User: Which surface of the target does this minibinder cover? The target is a HEAT repeat domain-containing protein from Oscillospiraceae.

Target: MTEEIIERLEEYLGSEEFEYEAENCMEELDESGEGINAVLPLLRFLERHPMADISMTSAVVRYMEQFYGRGYENILMDSVRRRPTVHTVRMLGRLRNAAIDEGQDGEEFEDVLIDVLSSEAEDEIKDTVRELI

Starting binder: QKLEKVALYKVPGMSRAQLEGFLEEAEEELEEEEDEEERENIEEVIEILEEIIEVGEEGTDVAKYISLVEELGKAADKTKSLPSLRYLLSYRQ

This is the structural model for those sequences.
């Protein structure tokens, strides 16, 4: 199920229909009961396409963010450490902002973002991080 | 027709399954919550979620659906529980 859904995302990536097909894919994934177990495969998909033209309001991002407070944060941080992408650094920036809004310092998320600046990530990704911090 | 249904769910940023999951979560939180004010806040979220699911299922009233999503965001912001719902809705507010 999840592997087939990832194959569909790969197939439609770059097309004008991508976001429409992603909505269908994520609905099927939600109905399948995979829950948070699909977050890692979706992050691996983003890691394979680090600068893909995917909306930050994409169903792919939204599927993963539904697990905020339930384990999503650590899985995301591990993904950014493995391979930063334009999307996952923005998602991590949202976690940092949410922590600050709740009266915390957001240091654990910010530390991961800062490490991207000294990594081998593409300039576009590093520029994205500089905008966030 | 198909595009209309996708458009409705795209506006709130949640699938039918996600909305139903949040409804179940809210009902579970209400069962455990003892503070009367917080219980009232959770009940408001439940009522709005139920109405969103009904309107989204019919799929014909985009303006009402958007209004309910805005109401959901405001109601969720009053709760101390339901952090995932608030987080997901933060793109809208």
């Amino acid at each position: 199920m999840t592997e087939e859904i990832i194959e569909r995302l790969e197939e439609y990536l770059g097309s004008e229909e991508f976001e429409y097909e992603a909505e269908n894919c994520m609905e099927e994934l939600d109905e399948s009961g995979e829950g948070i177990n699909a977050v890692l495969p979706l992050l691996r998909f983003l890691e394979r396409h680090p600068m893909a033209d995917i909306s930050m309001t994409s169903a792919v991002v939204r599927y993963m963010e539904q697990f905020y407070g339930r384990g999503y944060e650590n899985i995301l941080m591990d993904s950014v450490r493995r391979r930063p992408t334009v999307h996952t650094v923005r998602m991590l920036g949202r976690l940092r902002n949410a922590a600050i809004d709740e009266g915390q310092d957001g240091e654990e998320f910010e530390d991961v973002l800062i490490d991207v600046l000294s990594s081998e990530a593409e300039d576009e990704i590093k520029d994205t991080v500089r905008e966030l911090i | 027709q198909k595009l209309e249904k996708v458009a409705l769910y795209k506006v709130p940023g949640m699938s039918r399954a996600q909305l139903e999951g949040f409804l179940e979560e809210a009902e579970e939180e209400l069962e455990e919550e003892e503070d009367e004010e917080e219980r009232e806040n959770i009940e408001e979220v439940i009522e709005i979620l139920e109405e969103i699911i009904e309107v989204g299922e019919e799929g014909t009233d985009v303006a009402k659906y958007i209004s309910l999503v805005e109401e959901l965001g405001k109601a969720a912001d009053k709760t101390k529980s339901l952090p995932s719902l608030r987080y997901l809705l933060s793109y809208r507010q």

Advisor: It covers a mostly helical surface rich in charged residues. The binder's first two helices and their connecting loop reach the target's E23, D30, R62, Q66 and R70, while its fifth helix lies across the target's R62, Y68, R94 and their neighbours. All structures and outcomes here are computed, so prediction rather than experiment settles each comparison.

User: With the starting binder as the incumbent, our best so far, what does P83I do?

Advisor: It ranks about the same. In helix 5, proline and isoleucine both rest against the target's Y68, so the branched side chain appears to add little. The incumbent stays.

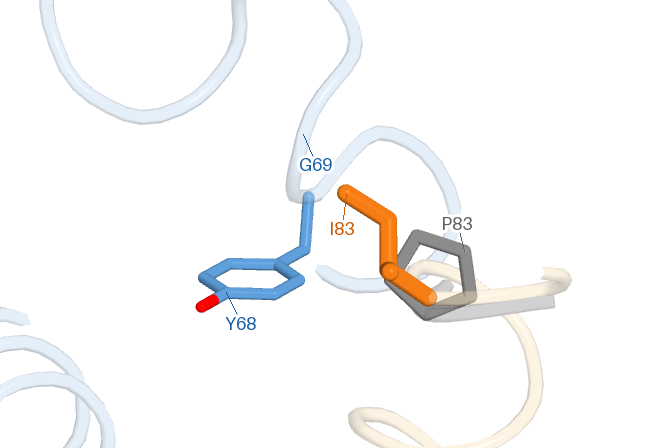
P83I beside target Y68 and G69, with the old side chain gray, the new one orange and target residues blue. The close-ups each come from a single predicted structure, whose polar contacts are dashed; the text goes by what most predictions agree on, which may be fewer bonds.

User: What about Y87E?

Advisor: That is a predicted loss. The binder's Y87, in helix 5, sits among the target's E65, Y68, R94, L95 and A98, with hydrogen bonds to R94 and the L95 backbone. The variant cannot be placed reliably, but removing the ring and bringing negative charge near the target's E65 could both hurt.

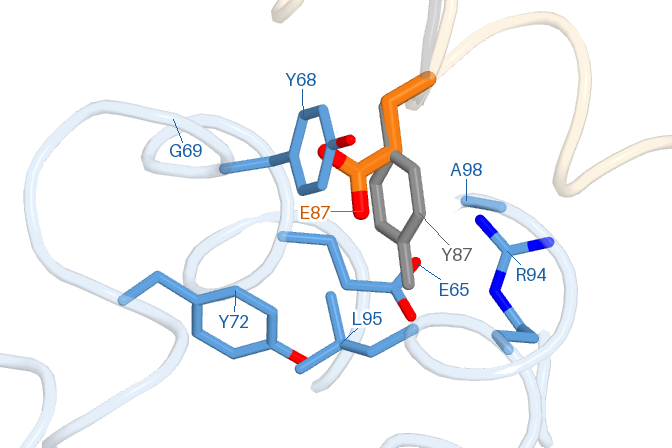
Y87E overlaid on the earlier pose, among target E65, Y68, R94 and L95.

User: And Y87H?

Advisor: The modelled interaction gets weaker. Histidine keeps a ring, but is shorter and may not reach the target's L95 backbone as tyrosine does. Its own contacts are uncertain.

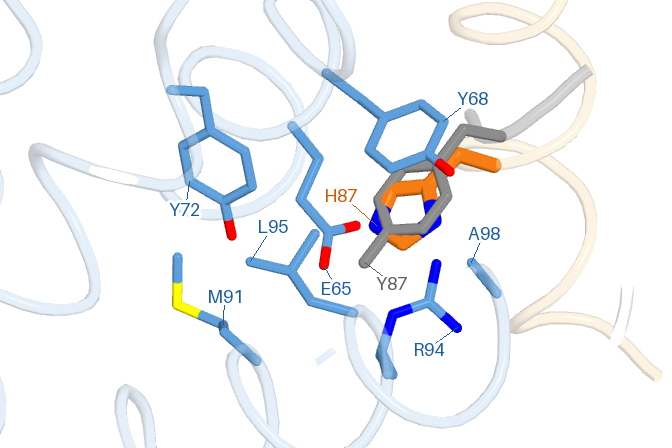
Y87H with target Y68, R94 and L95.

User: Suppose Y87H comes with K10R and Y91K?

Advisor: This design ranks worse. In the incumbent, K10 in helix 1 touches the target's E23, and Y91 in helix 5 leans on and hydrogen-bonds to the target's R94. No dependable pose emerges, and Y87H already hurts alone, so the other mutations' effects are unclear.

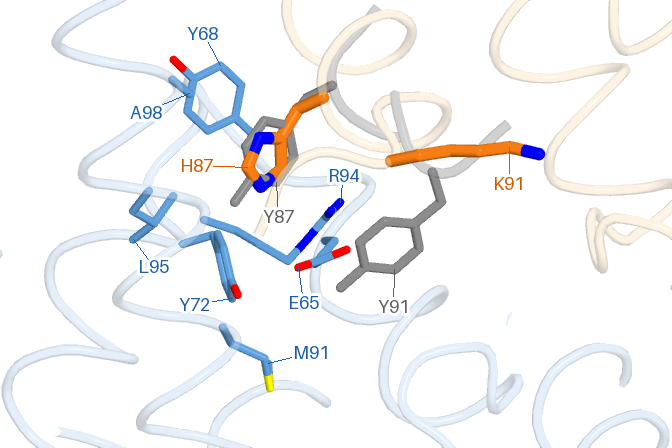
Y87H and Y91K near target E65, Y68 and R94.

User: How does a larger ring fare, with Y87W?

Advisor: It is expected to hurt. Tryptophan's placement is unresolved, but its bulk and lack of a hydroxyl may suit the site around the target's L95 poorly. Being aromatic seems insufficient here.

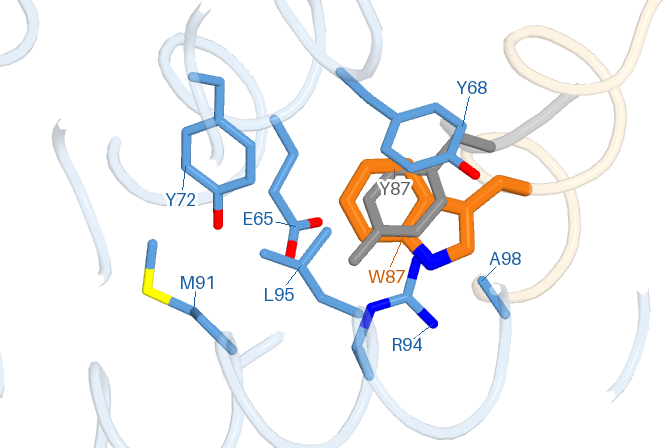
Y87W amid target Y68, R94, L95 and A98.

User: What happens with A17E, Y87L and L88K?

Advisor: Together they give a predicted loss. The binder's A17, in helix 2, touches the target's D30, while L88 in helix 5 meets the target's R62 and Q66. Besides losing tyrosine, this design might put like charges together at both spots, though there is no trustworthy pose to confirm it.

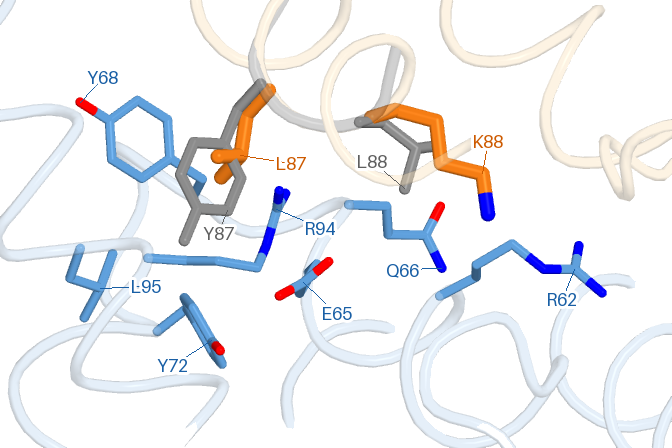
Y87L and L88K overlaid on the earlier pose, near target R62, Q66 and Y68.

User: And Y91I on its own?

Advisor: It ranks worse. Isoleucine has neither the flat ring nor the hydroxyl that tyrosine can offer the target's R94. That is a plausible cause, although the new contacts are unknown.

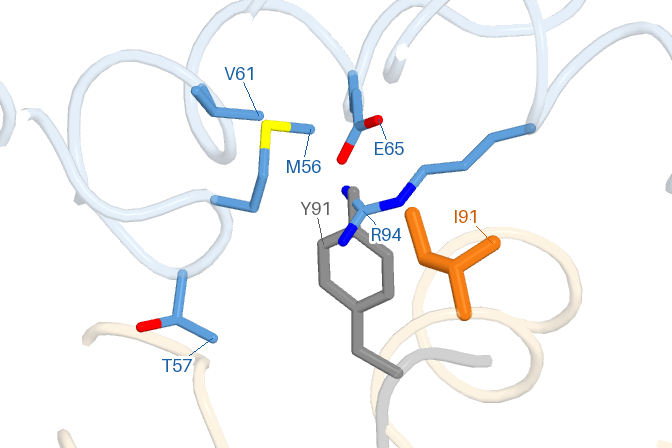
Y91I near target T57, V61 and R94.

User: What does Y87I do?

Advisor: The modelled interaction weakens, with no settled pose. A branched hydrocarbon apparently cannot replace tyrosine's combination of broad packing and hydrogen bonding.

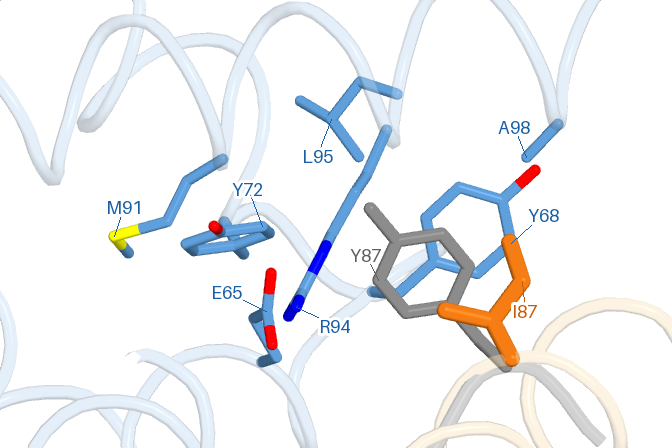
Y87I among target Y68, R94 and L95.

User: How about L3K, K10R and L88F?

Advisor: The ranking is essentially unchanged, so none is kept. The binder's L3, in a loop, has no consistent target partner. Position 10 stays positive and position 88 hydrophobic, which may preserve their roles, but the geometry is uncertain.

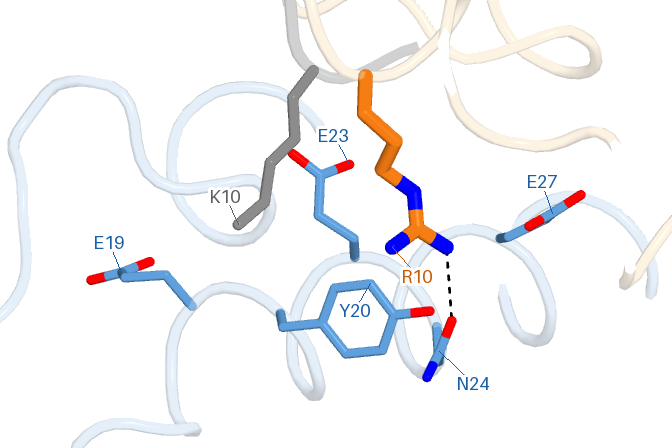
K10R near target Y20, E23 and E27.

User: And L88F with S15N and A17G?

Advisor: This comes out about level with the incumbent. The binder's loop residue S15 hydrogen-bonds to the target's D30, which A17 also touches. Asparagine could supply a similar bond, but the prediction is too unsure to show one.

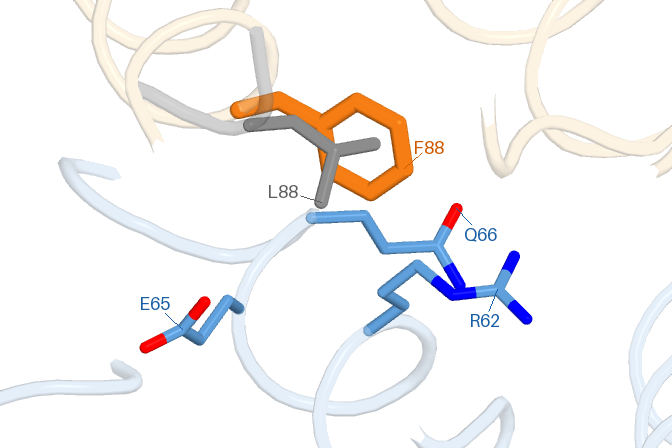
L88F beside target R62, E65 and Q66.

User: What about K10R, Q18D and Y87L?

Advisor: The combination is expected to hurt. The binder's Q18, in helix 2, lies against the target's D30 and Q66, so aspartate might be repelled by D30. The pose is unreliable, and losing the binder's Y87 could explain the result by itself.

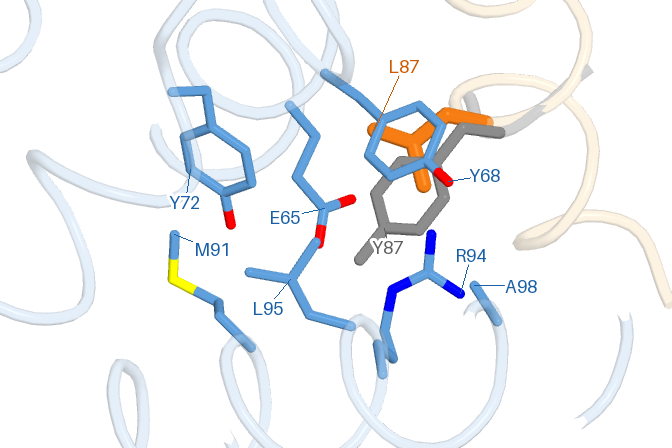
Y87L overlaid on the earlier pose, with target Y68, R94 and L95.

User: How does Y91W compare?

Advisor: It makes little predicted difference and is not retained. Its contacts cannot be assigned, but tryptophan holding level where isoleucine loses suggests that an aromatic face is useful beside the target's R94.

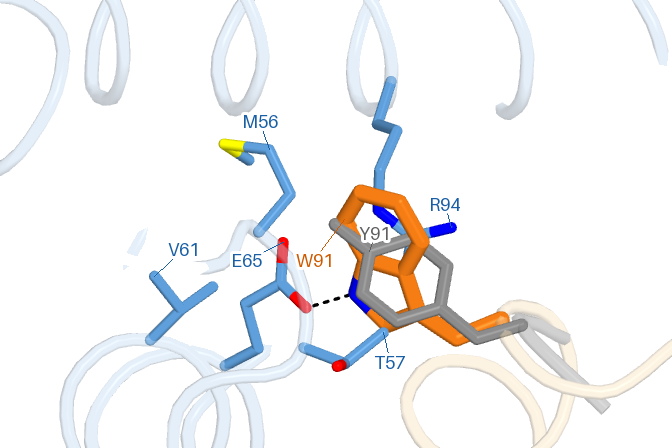
Y91W near target T57, E65 and R94.

User: What does L88M do?

Advisor: It brings a predicted gain and becomes the incumbent. Methionine keeps leucine's contacts with the target's R62 and Q66 and also reaches E65, while the binder's F22 now meets the target's Q66. A flexible, unbranched side chain may fit better along the carbon stems of these polar residues.

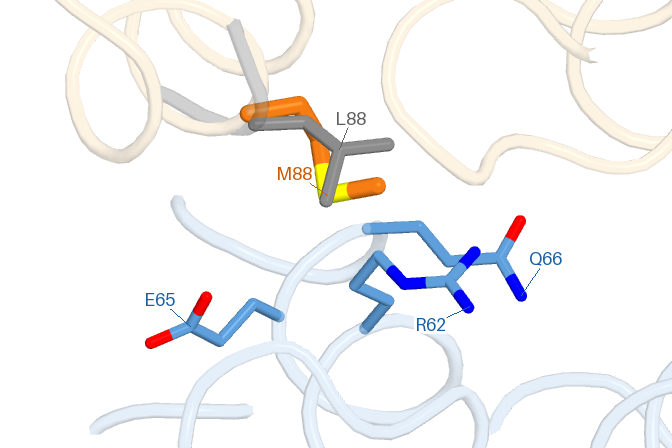
L88M against target R62, E65 and Q66.

User: On that background, what about R92K?

Advisor: The modelled interaction gets stronger, so the incumbent now carries L88M and R92K. The binder's R92, in a loop, presses against the target's R62, bringing positive charges together. Lysine is positive too, but makes no lasting target contact, so the gain probably reflects less repulsion.

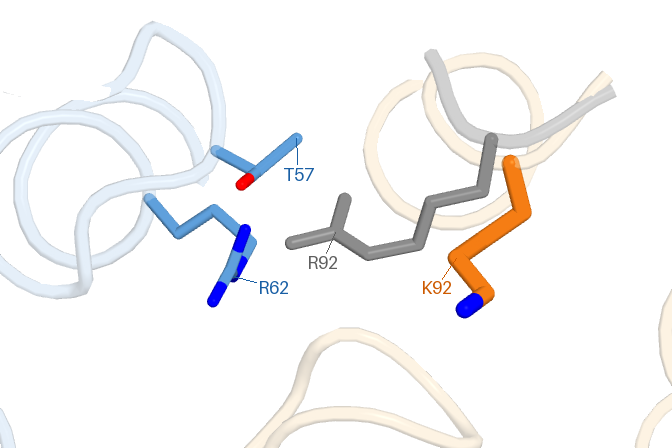
R92K with target T57 and R62.

User: And M88F?

Advisor: It ranks worse. Phenylalanine still meets the target's R62 and Q66, with a backbone hydrogen bond to R62, but leaves E65. The salt bridge from the binder's E25 to the target's R70 also disappears. The rigid ring may adapt less well than methionine.

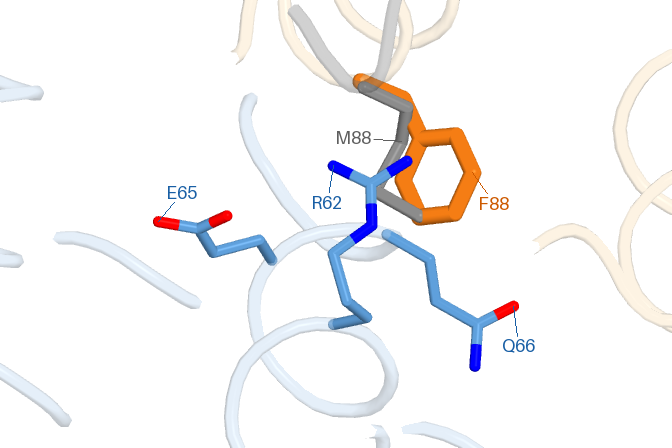
M88F beside target R62, E65 and Q66.

User: What comes of Q18G, E25D and S84P?

Advisor: A large predicted loss. In the incumbent, Q18 hydrogen-bonds to the target's D30, E25 in helix 2 pairs with the target's R70, and S84 in helix 5 hydrogen-bonds to the target's Y68 backbone. All these links are at risk, and glycine and proline can destabilize helices. With simultaneous changes and no credible pose, the blame cannot be divided.

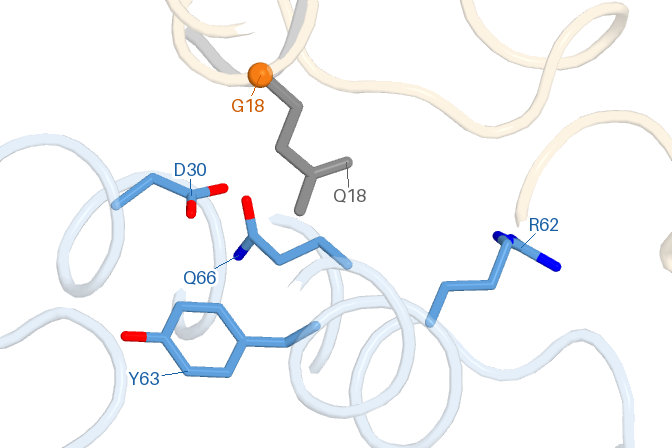
Q18G overlaid on the earlier pose, near target D30, Y63 and Q66.

User: How about K10F, I66A and M88L?

Advisor: The modelled interaction gets weaker. Binder positions 10 and 66, the latter in helix 4, lack persistent target contacts before and after. Leucine touches the same residues as methionine. The binder's Q18 loses its hydrogen bond to the target's D30, while the binder's Y87 and L88 gain backbone-mediated ones to the target's L95 and R62. These contacts do not clearly explain the loss.

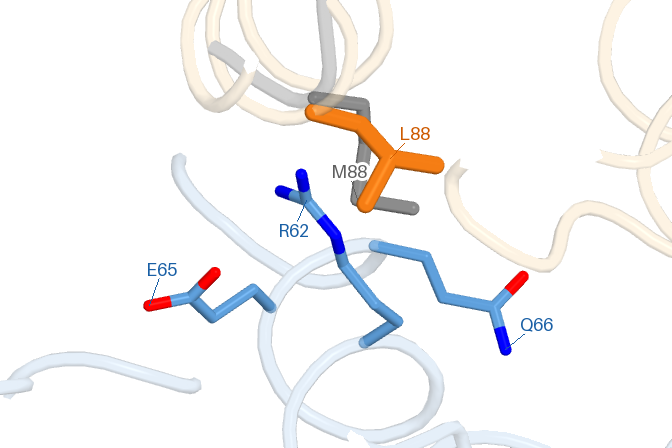
M88L against target R62, E65 and Q66.

User: What do Y9R, E25I and S90Q do?

Advisor: They give a large predicted gain, and all are kept. In helix 1, R9 retains tyrosine's contacts with the target's E23 and A59. Its charge may suit E23, though it also approaches the target's positive R62. I25 gives up the salt bridge and only grazes the target's R70. In helix 5, S90Q trades a marginal contact with the target's R94 for one with D101. The binder's Y91 gains a backbone hydrogen bond to the target's R62 and loses contact with T57. None of this readily explains so large a gain, and no single mutation can take the credit.

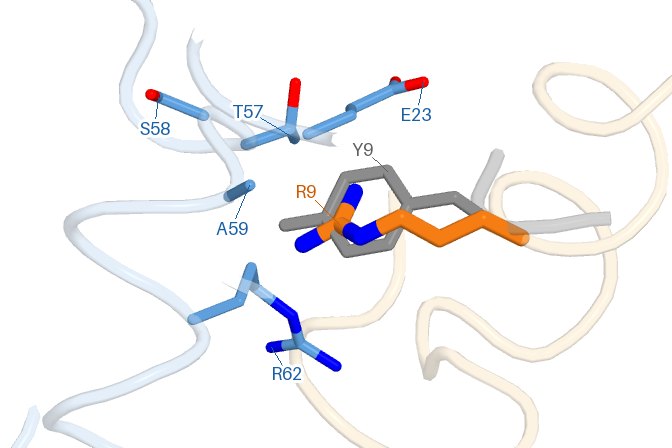
Y9R near target E23, A59 and R62.

User: Which design is best overall?

Advisor: The one carrying Y9R, E25I, L88M, S90Q and R92K. It ranks far better than the start, and its interface is predicted with confidence.

Final binder: QKLEKVALRKVPGMSRAQLEGFLEIAEEELEEEEDEEERENIEEVIEILEEIIEVGEEGTDVAKYISLVEELGKAADKTKSLPSLRYMLQYKQ

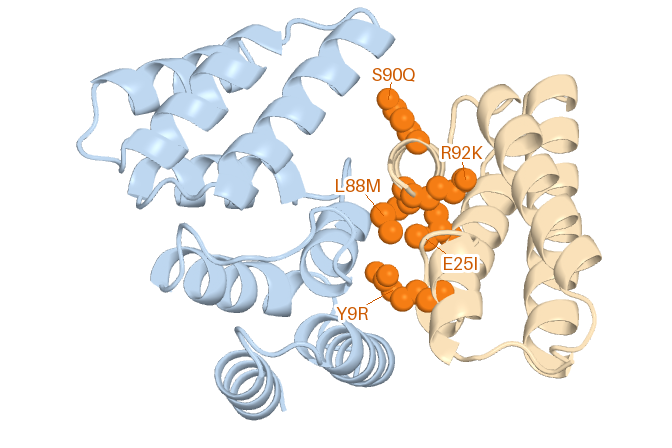
The final complex, with the target pale blue, the binder pale orange and side chains that differ from the start as orange spheres.

User: So what does this target want from a binder?

Advisor: The predictions favor an interface built on helix 5. At binder position 87 they prefer tyrosine, nestled against the target's Y68, L95 and A98, over every replacement tried. At 88 they favor flexible methionine along the target's R62, E65 and Q66, and at 91 an aromatic ring beside the target's R94.

Around that core, the best model has the binder's S15 and Q18 hydrogen-bonding to the target's D30, and S84 to the target's Y68 backbone. The binder's K5 and R86 form salt bridges with the target's E27 and E102, respectively. None of these is tested alone, and the binder's R9, I25 and Q90 are supported only as a set.

The predictions argue against replacing the binder's Y87, putting isoleucine at 91, or combining Q18G, E25D and S84P. At 92 they favor lysine over arginine, which crowds the positive charge of the target's R62.